# Fitting a minibinder to a Porphyromonas protein

The binder covers a surface made of a helix, neighboring strands and loops, and the tail of the target chain. The target is a Porphyromonas protein containing a type I restriction enzyme R protein N-terminal domain, and the binder is a helical minibinder of 93 residues.

Target sequence: MKPLHLPSYPALIEEQSGRSVIYDVYRQSMVALTPEEWVRQHFLHYLSDHLGYPRLSIQVESLVASSIRQDRFDAMIYGPGGRVLALIECKAPEVPLSQDTVNQISRYNAHYHAPLLMMTNGLTHLVLQIDYATATAKPLAEIPSYQRALDILQTSKV

Starting design: NAVRRLRRAVESGDYEEIVEGMEELADELMERENIALVILGVILKYVKRKMEEAAEEYGRDSPEFRREFRRYLRKLKIVLEKIEEELEEEEEQ

Here is the predicted structure of the unmutated complex.
């Protein structure tokens, strides 16, 4: 696996029938280890282990829900009261983050109205803050801590 | 076009015309390559949803709805102004 611009963690990796699988604590299962899954696992562990996001607040999109609607994102973060705090989109490291990446997660956000959109390919990270009260959006200089994200959620009410 | 349609609907104050105009414009914006317009389309759908929720909760003939509708109509005007500014900037490029 390629080195990422994310902290390493002691990932549980096994070989099953000639294919690598990785343990996903958020789905509580072994999943296929792909370049995108490698990024997703590292990014989610960065959020929970380093930035204070509770593991239970992170919901990885189920295959059943995503395959039926063709509307998908990799994961979502819940805040207090069941409000959606962030949407997350992960790409393989070989895939540059592009305008299409931003457009796709933004369109998905039409269903959730999250104040934060987080995009990563494991080497570069882009976080957009959407302020619904002022109808503005801005990139953040860094991935926010959970506490900072909660503060953003409180001030984005209409 | 969708911008002018929504402007006329806002001037009339007709709830049905406003909601229809918001949906049409938001769908057009969300198909654009310009991310600022896509995001404004998302915000427009959010305001529309809040108007619809107020109509469902209070009923369209209630004083509670009229108060909420006026509040979200002010938000819509801010959003629409930003949409118009962004479209003008896009044309200048």
């Amino acid at each position: 696996m390629k080195p990422l611009h994310l902290p390493s963690y002691p990932a549980l990796i096994e070989e099953q029938s000639g294919r690598s699988v990785i343990y996903d604590v958020y789905r509580q299962s072994m999943v296929a280890l792909t370049p995108e899954e490698w990024v997703r696992q590292h990014f989610l562990h960065y959020l929970s282990d380093h930035l204070g996001y509770p593991r239970l607040s992170i919901q990885v999109e189920s295959l059943v829900a995503s395959s039926i609607r063709q509307d998908r994102f990799d994961a979502m973060i819940y805040g207090p009261g069941g409000r959606v705090l962030a949407l997350i989109e992960c790409k393989a490291p070989e895939v540059p983050l592009s305008q299409d990446t931003v457009n796709q997660i933004s369109r998905y956000n039409a269903h959730y109205h999250a104040p934060l959109l987080m995009m990563t390919n494991g080497l570069t990270h882009l976080v957009l803050q959407i302020d619904y009260a002022t109808a503005t959006a801005k990139p953040l200089a860094e991935i926010p801590s959970y506490q900072r994200a909660l503060d953003i959620l409180q001030t984005s009410k209409v | 076009n969708a911008v002018r349609r929504l402007r006329r609907a806002v001037e009339s104050g007709d709830y049905e015309e406003i909601v229809e105009g918001m949906e049409e414009l938001a769908d057009e914006l969300m198909e654009r390559e310009n991310i600022a317009l896509v995001i404004l389309g998302v915000i427009l759908k959010y305001v529309k949803r809040k108007m619809e929720e107020a109509a469902e909760e209070y009923g369209r003939d209630s004083p509670e709805f009229r108060r909420e509708f006026r509040r979200y109509l002010r938000k819509l005007k801010i959003v629409l102004e930003k949409i118009e500014e962004e479209l003008e900037e896009e044309e200048e490029q």

All structures and effects on binding described here are computed predictions, not laboratory measurements. Each candidate is made from, and compared with, the working design, meaning the best design so far. Edits always refer to the binder.

## 1. I43V and Y72W

I43 rests against the target's I130, Y132 and A135, and Y72 against its V158. What happens when the first shrinks and the second grows?

The candidate scores about level with the starting design, which remains the working design. V43 no longer reaches I130, W72 finds no steady partner, and contacts made by the binder's R32 and K82 fade. These losses appear to cost little here.

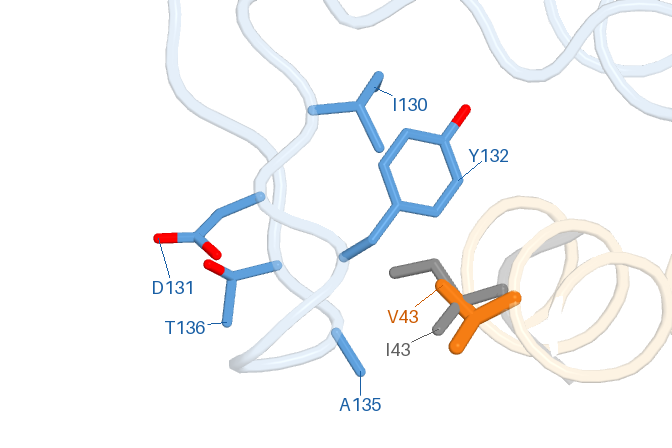
I43V near the target's I130, Y132 and A135, with the old side chain gray, the new one orange and target residues blue. Dashes in these pictures mark polar contacts in a single prediction; the text follows the consensus of the predictions, so the two can differ.

## 2. I35E

I35 lies against Q99, V102 and N103 on the target's helix. How does a charged side chain fare there?

It scores above the working design, and I35E is carried forward. E35 still meets Q99 and V102, while the binder's V38 settles against N103. With the amides of Q99 and N103 nearby, this spot probably suits a polar residue more than a hydrocarbon.

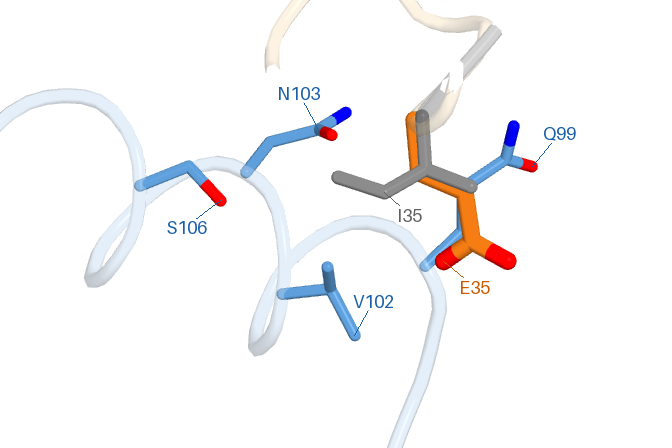
I35E beside the target's Q99, V102 and N103.

## 3. Y46D and K82V

Y46 sits among the target's H113, Y132 and V158, while K82 only grazes its T134, A135 and T136. What do aspartate and valine do in their places?

This pair scores far below the working design and is dropped. The binder cannot be placed reliably, so its new contacts are unknown. Trading a broad ring for a short, charged group is the likelier cause, though neither edit is tested alone.

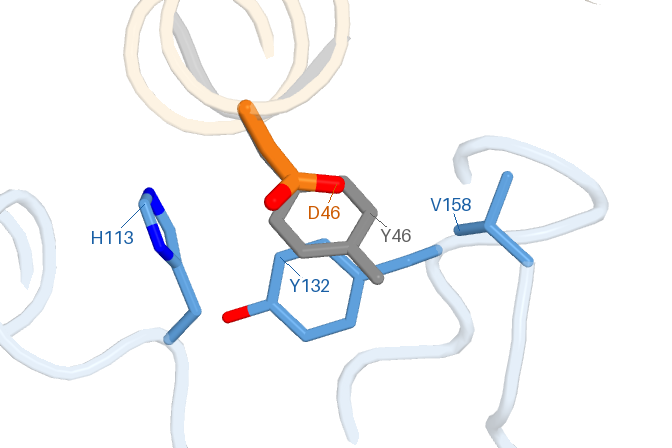
Y46D laid onto the earlier design's pose, with the target's H113, Y132 and V158.

## 4. I39R and V42T

I39 contacts the target's I130 and A137, and V42 its A110. What if both become more polar?

The result falls far below the working design, with no dependable binding arrangement, and neither edit stays. The original partners are all nonpolar, so they would probably offer little compensation for burying a charge or a hydroxyl.

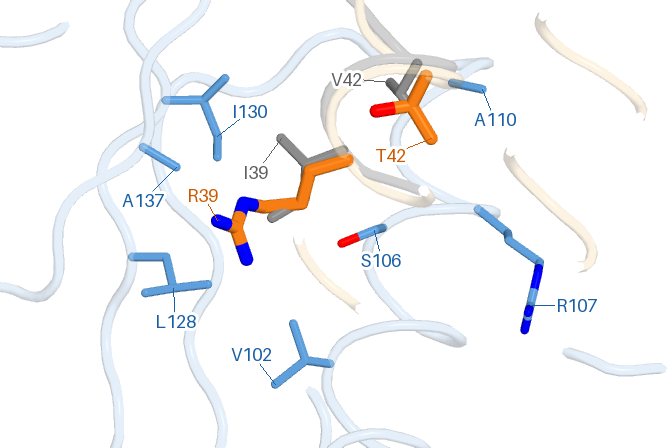
I39R and V42T with the target's A110, I130 and A137.

## 5. E33I and L40V

E33, in a binder loop, hydrogen-bonds through its backbone to the target's Q99 and N103, and L40 brushes the target's A135. How do isoleucine and valine compare?

They score far below the working design and are set aside. The backbone of I33 keeps its bond to N103 but loses Q99, and V40 remains marginal. Branching close to the backbone may strain the loop, but the small contact change hardly explains so large a drop.

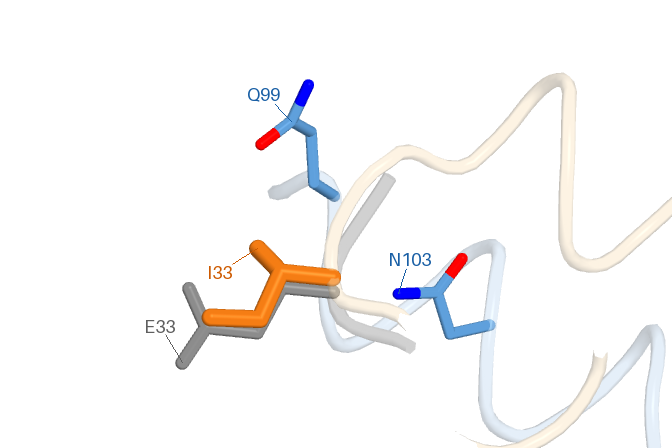
E33I beside the target's Q99 and N103.

## 6. E31F and V79L

E31 only just reaches the target's R107, as V79 does its A135. What comes of larger, nonpolar replacements?

The candidate scores below the working design, which stands. F31 now leans on R107, while L79 stays at the fringe of A135. Losing a negative charge near the arginine might outweigh the added contact, but the cause is uncertain.

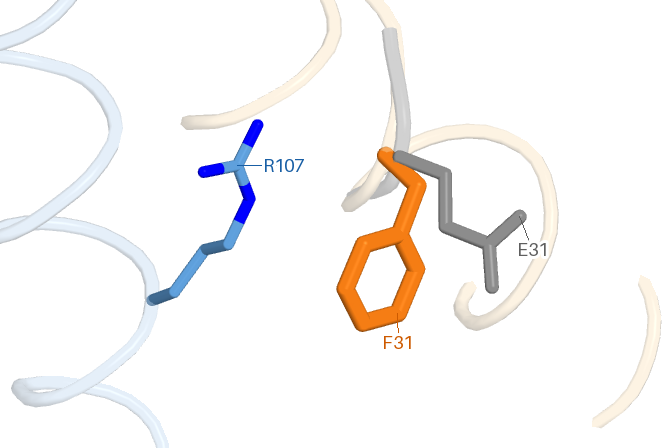
E31F next to the target's R107.

## 7. E33R and K82G

E33 has backbone hydrogen bonds to the target's Q99 and N103, and K82 skims its T134 to T136. What follows from reversing the first charge and removing the second side chain?

Together they score below the working design and are not kept. R33 retains only the backbone bond to N103, and G82 has no lasting contact. A shifted loop could be responsible, as could glycine loosening the binder's fourth helix.

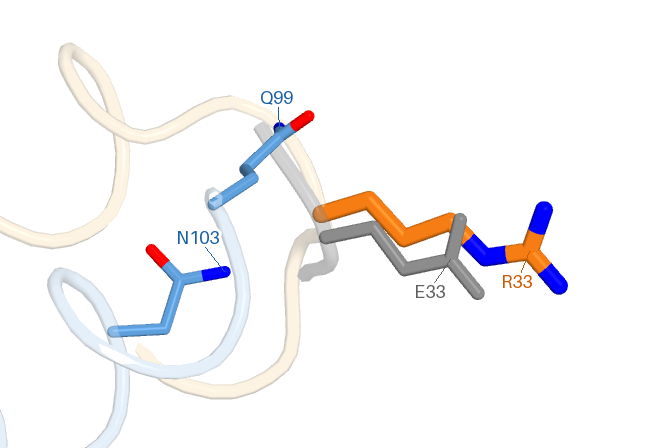
E33R with the target's Q99 and N103.

## 8. E33L and I43W

E33's backbone bonds to the target's Q99 and N103, while I43 touches its I130, Y132 and A135. Where do leucine and tryptophan leave the design?

It scores below the working design, so both edits go. L33 preserves the backbone bonds, and W43 gives up I130 while gaining a hydrogen bond to Y132's backbone. The binder's I39 shifts from the target's A137 to T136, and its R32 loses a bond to the target's R107. The bulky ring may be nudging the binder out of position, though E33L could also contribute.

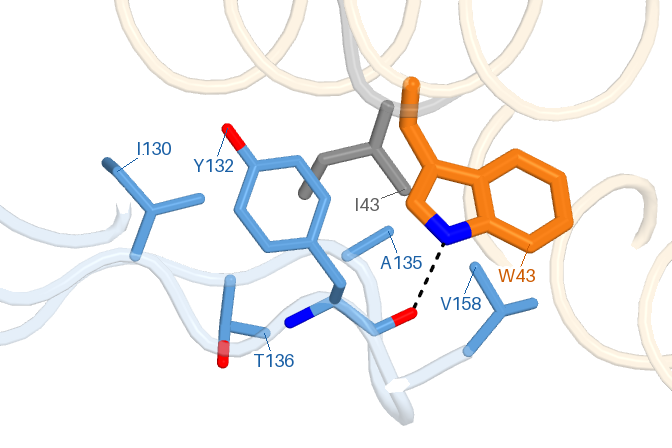
I43W among the target's I130, Y132 and A135.

## 9. V42Y and R71H

V42 sits against the target's A110, and R71 lightly touches its V158. What is the effect of a ring at each position?

The candidate lands far below the working design and is discarded. No trustworthy placement emerges for the binder. Tyrosine is plausibly too large for the space against the target's helix, although an effect of R71H cannot be excluded.

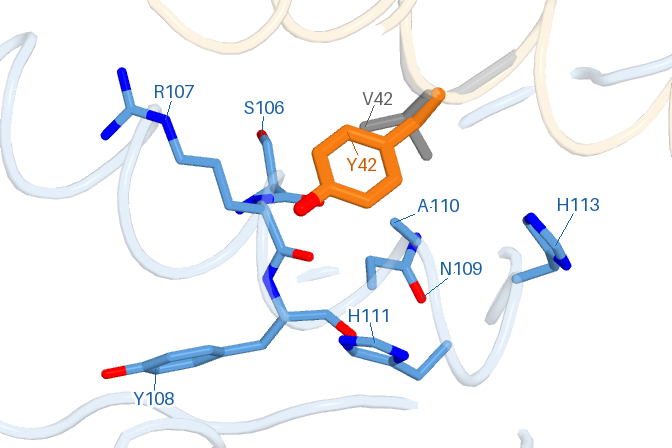
V42Y laid onto the earlier design's pose, near the target's S106, N109 and A110.

## 10. E33N and I39Y

E33 meets the target's Q99 and N103 through its backbone, and I39 rests on the target's I130 and A137. How do asparagine and tyrosine perform?

They score far below the working design, which is unchanged. The predicted complex is too uncertain for contacts to be read. Like arginine in candidate 4, tyrosine at 39 may be too long and polar for this patch, but both come with a second edit.

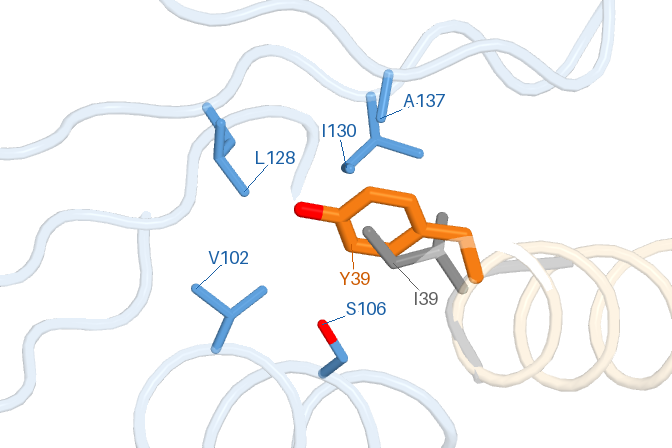
I39Y near the target's L128, I130 and A137.

## 11. E35T and R49L

E35 lies along the target's Q99 and V102, and R49 hydrogen-bonds to its H113. What happens when both become shorter and uncharged?

This candidate scores far above the working design and replaces it, bringing both edits forward. T35 hydrogen-bonds to the target's Q99 and N103 while still touching V102, and L49 scarcely reaches H113. A short hydroxyl side chain pairing with the amides probably helps, though the gain cannot be divided between the edits.

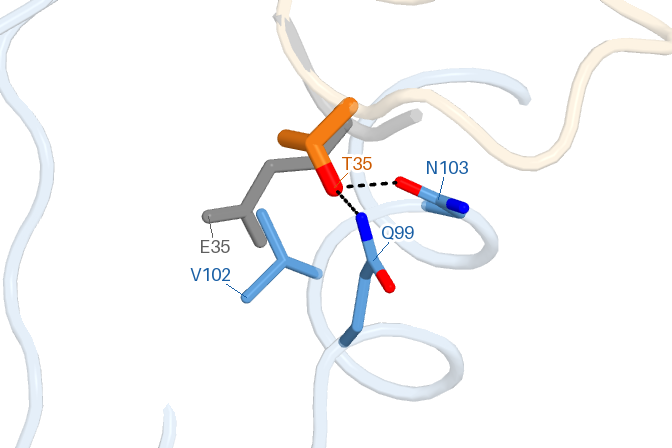
E35T beside the target's Q99, V102 and N103.

## 12. V38I and K75Y

V38 touches the target's N103, and K75 its V158. What do an extra methyl group and an aromatic ring change?

The pair scores above the working design, and both are adopted. I38 spans the target's N103, S106 and R107. Y75 lies against its Y132, A135 and V158 and hydrogen-bonds to Y132's backbone. The binder's E33 gains a salt bridge to R107, though it also nears the target's like-charged D100, and the binder's Y46 bonds to V158's backbone. Fuller packing at either site, or both, probably accounts for the gain.

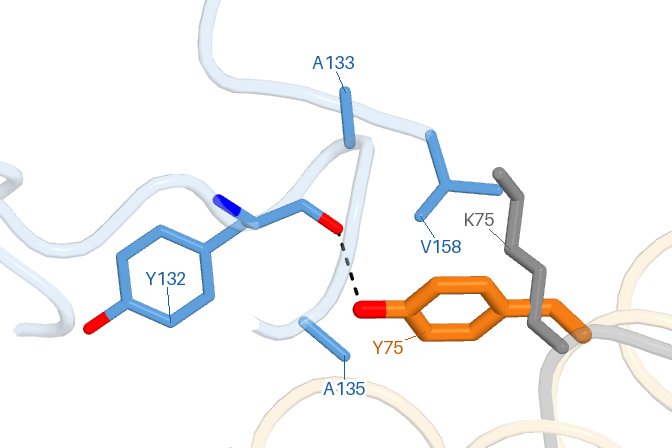
K75Y with the target's Y132, A135 and V158.

## 13. E33D and T35P

E33 forms a salt bridge with the target's R107, and both its backbone and T35 hydrogen-bond to the target's Q99 and N103. How do a shorter acid and a proline fare?

They score below the working design and are left behind. D33 bonds to Q99 and N103 but loses the salt bridge, while P35 touches Q99 and the target's V102 without hydrogen bonding. Aspartate's shorter reach and the missing hydroxyl are both plausible costs.

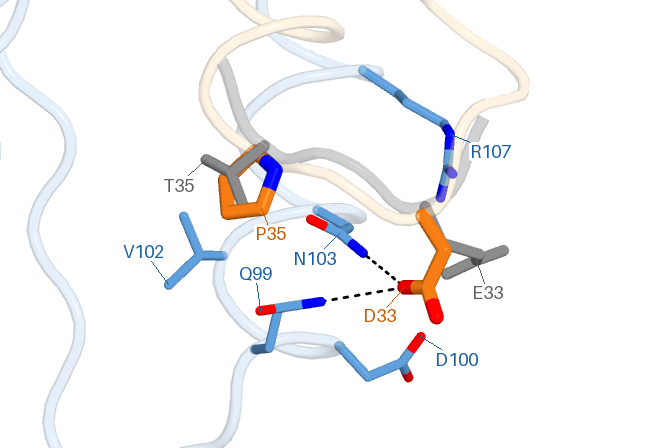
E33D and T35P near the target's Q99, V102, N103 and R107.

## 14. R4E and R32S

R4 has no regular contact with the target, and R32 bonds through its backbone to the target's R107. What does replacing these arginines do?

The candidate scores about the same as the working design and is not adopted. E4 stays off the interface and S32 keeps the backbone bond, though the binder's T35 loses its bond to the target's Q99. Position 32 probably tolerates serine because its backbone makes the contact.

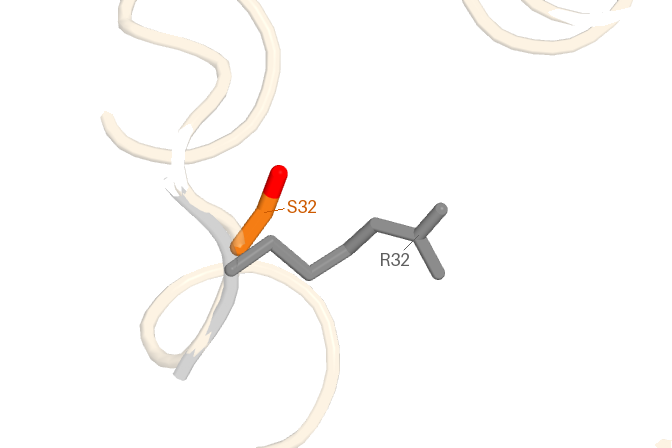
A close-up of R32S on the binder.

## 15. R32S and K77R

R32's backbone bonds to the target's R107, whereas K77 has no persistent target partner. What if R32S comes with a swap between positive residues?

Again the score is roughly level, and the working design stays. S32 holds the same bond, R77 makes no steady contact, and the binder's I43 regains the target's I130. This too suggests that the arginine side chain at 32 adds little.

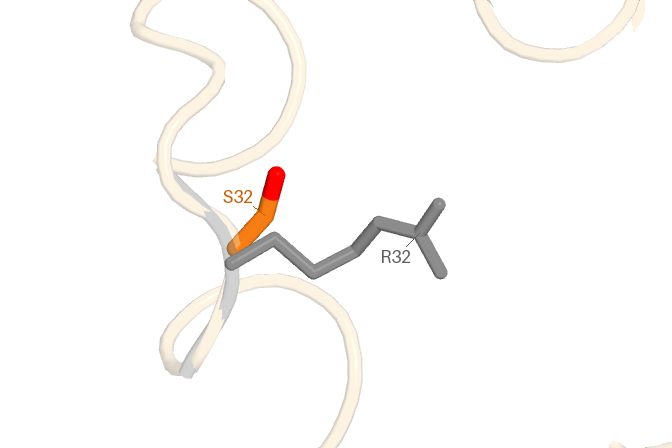
The binder's R32S, with no target residue close enough to draw.

## 16. T35G

T35 hydrogen-bonds to the target's Q99 and N103. What happens without its side chain?

The candidate scores below the working design, so threonine stays. G35 makes only faint contact with those residues. Because this edit comes alone, it points to the value of threonine's hydrogen bonds, although glycine may also loosen the helix.

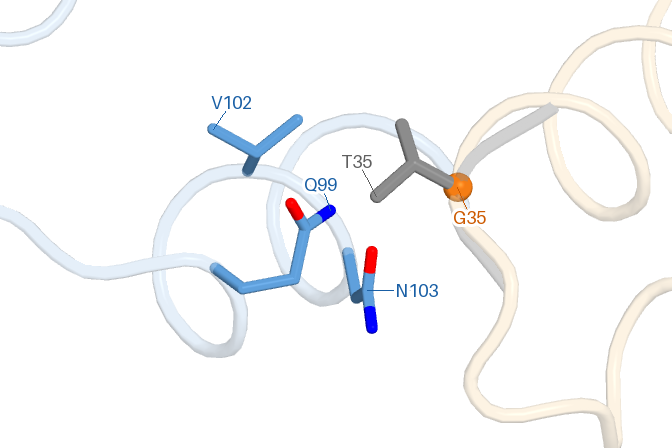
T35G beside the target's Q99, V102 and N103.

## Which design comes out on top?

Candidate 12 is the overall best. It carries I35T, V38I, R49L and K75Y relative to the starting design, scores far above it, and has a confidently predicted interface.

Final design: NAVRRLRRAVESGDYEEIVEGMEELADELMERENTALIILGVILKYVKLKMEEAAEEYGRDSPEFRREFRRYLRYLKIVLEKIEEELEEEEEQ

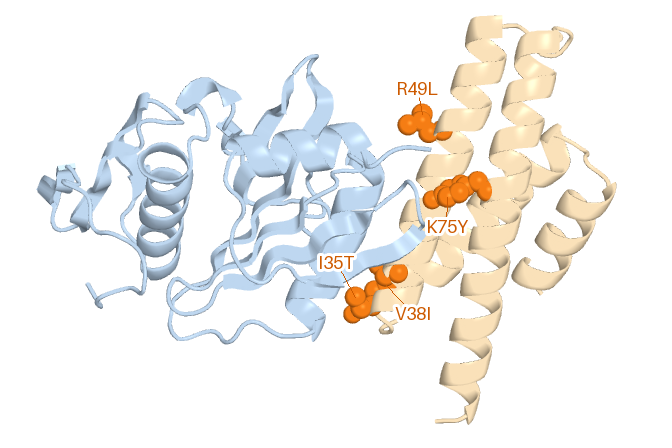
The whole final complex, with the target pale blue, the binder pale orange and side chains that differ from the start as orange spheres.

## What does this target want from a binder?

Along the target's helix, the predictions favor a small hydrogen-bonding residue, threonine, at binder position 35, facing Q99 and N103. Nonpolar side chains at binder positions 30 and 38 lie against the same helix. The binder's loop contributes backbone bonds at 32 and 33. Serine is tolerated at 32, while glutamate is the safest choice at 33, since every candidate replacing it scores lower.

Over the target's A110, I130, A135 and A137, the predictions favor compact, branched hydrophobic residues at binder positions 39, 42 and 43. Near the target's Y132 and V158, they favor tyrosines at binder positions 46 and 75, which combine broad packing with hydrogen bonds to the target's backbone.

Most of the warnings come from paired edits and are tentative. The predictions argue against bulky or polar residues at 39 and 42, tryptophan at 43, aspartate at 46, and proline or glycine at 35.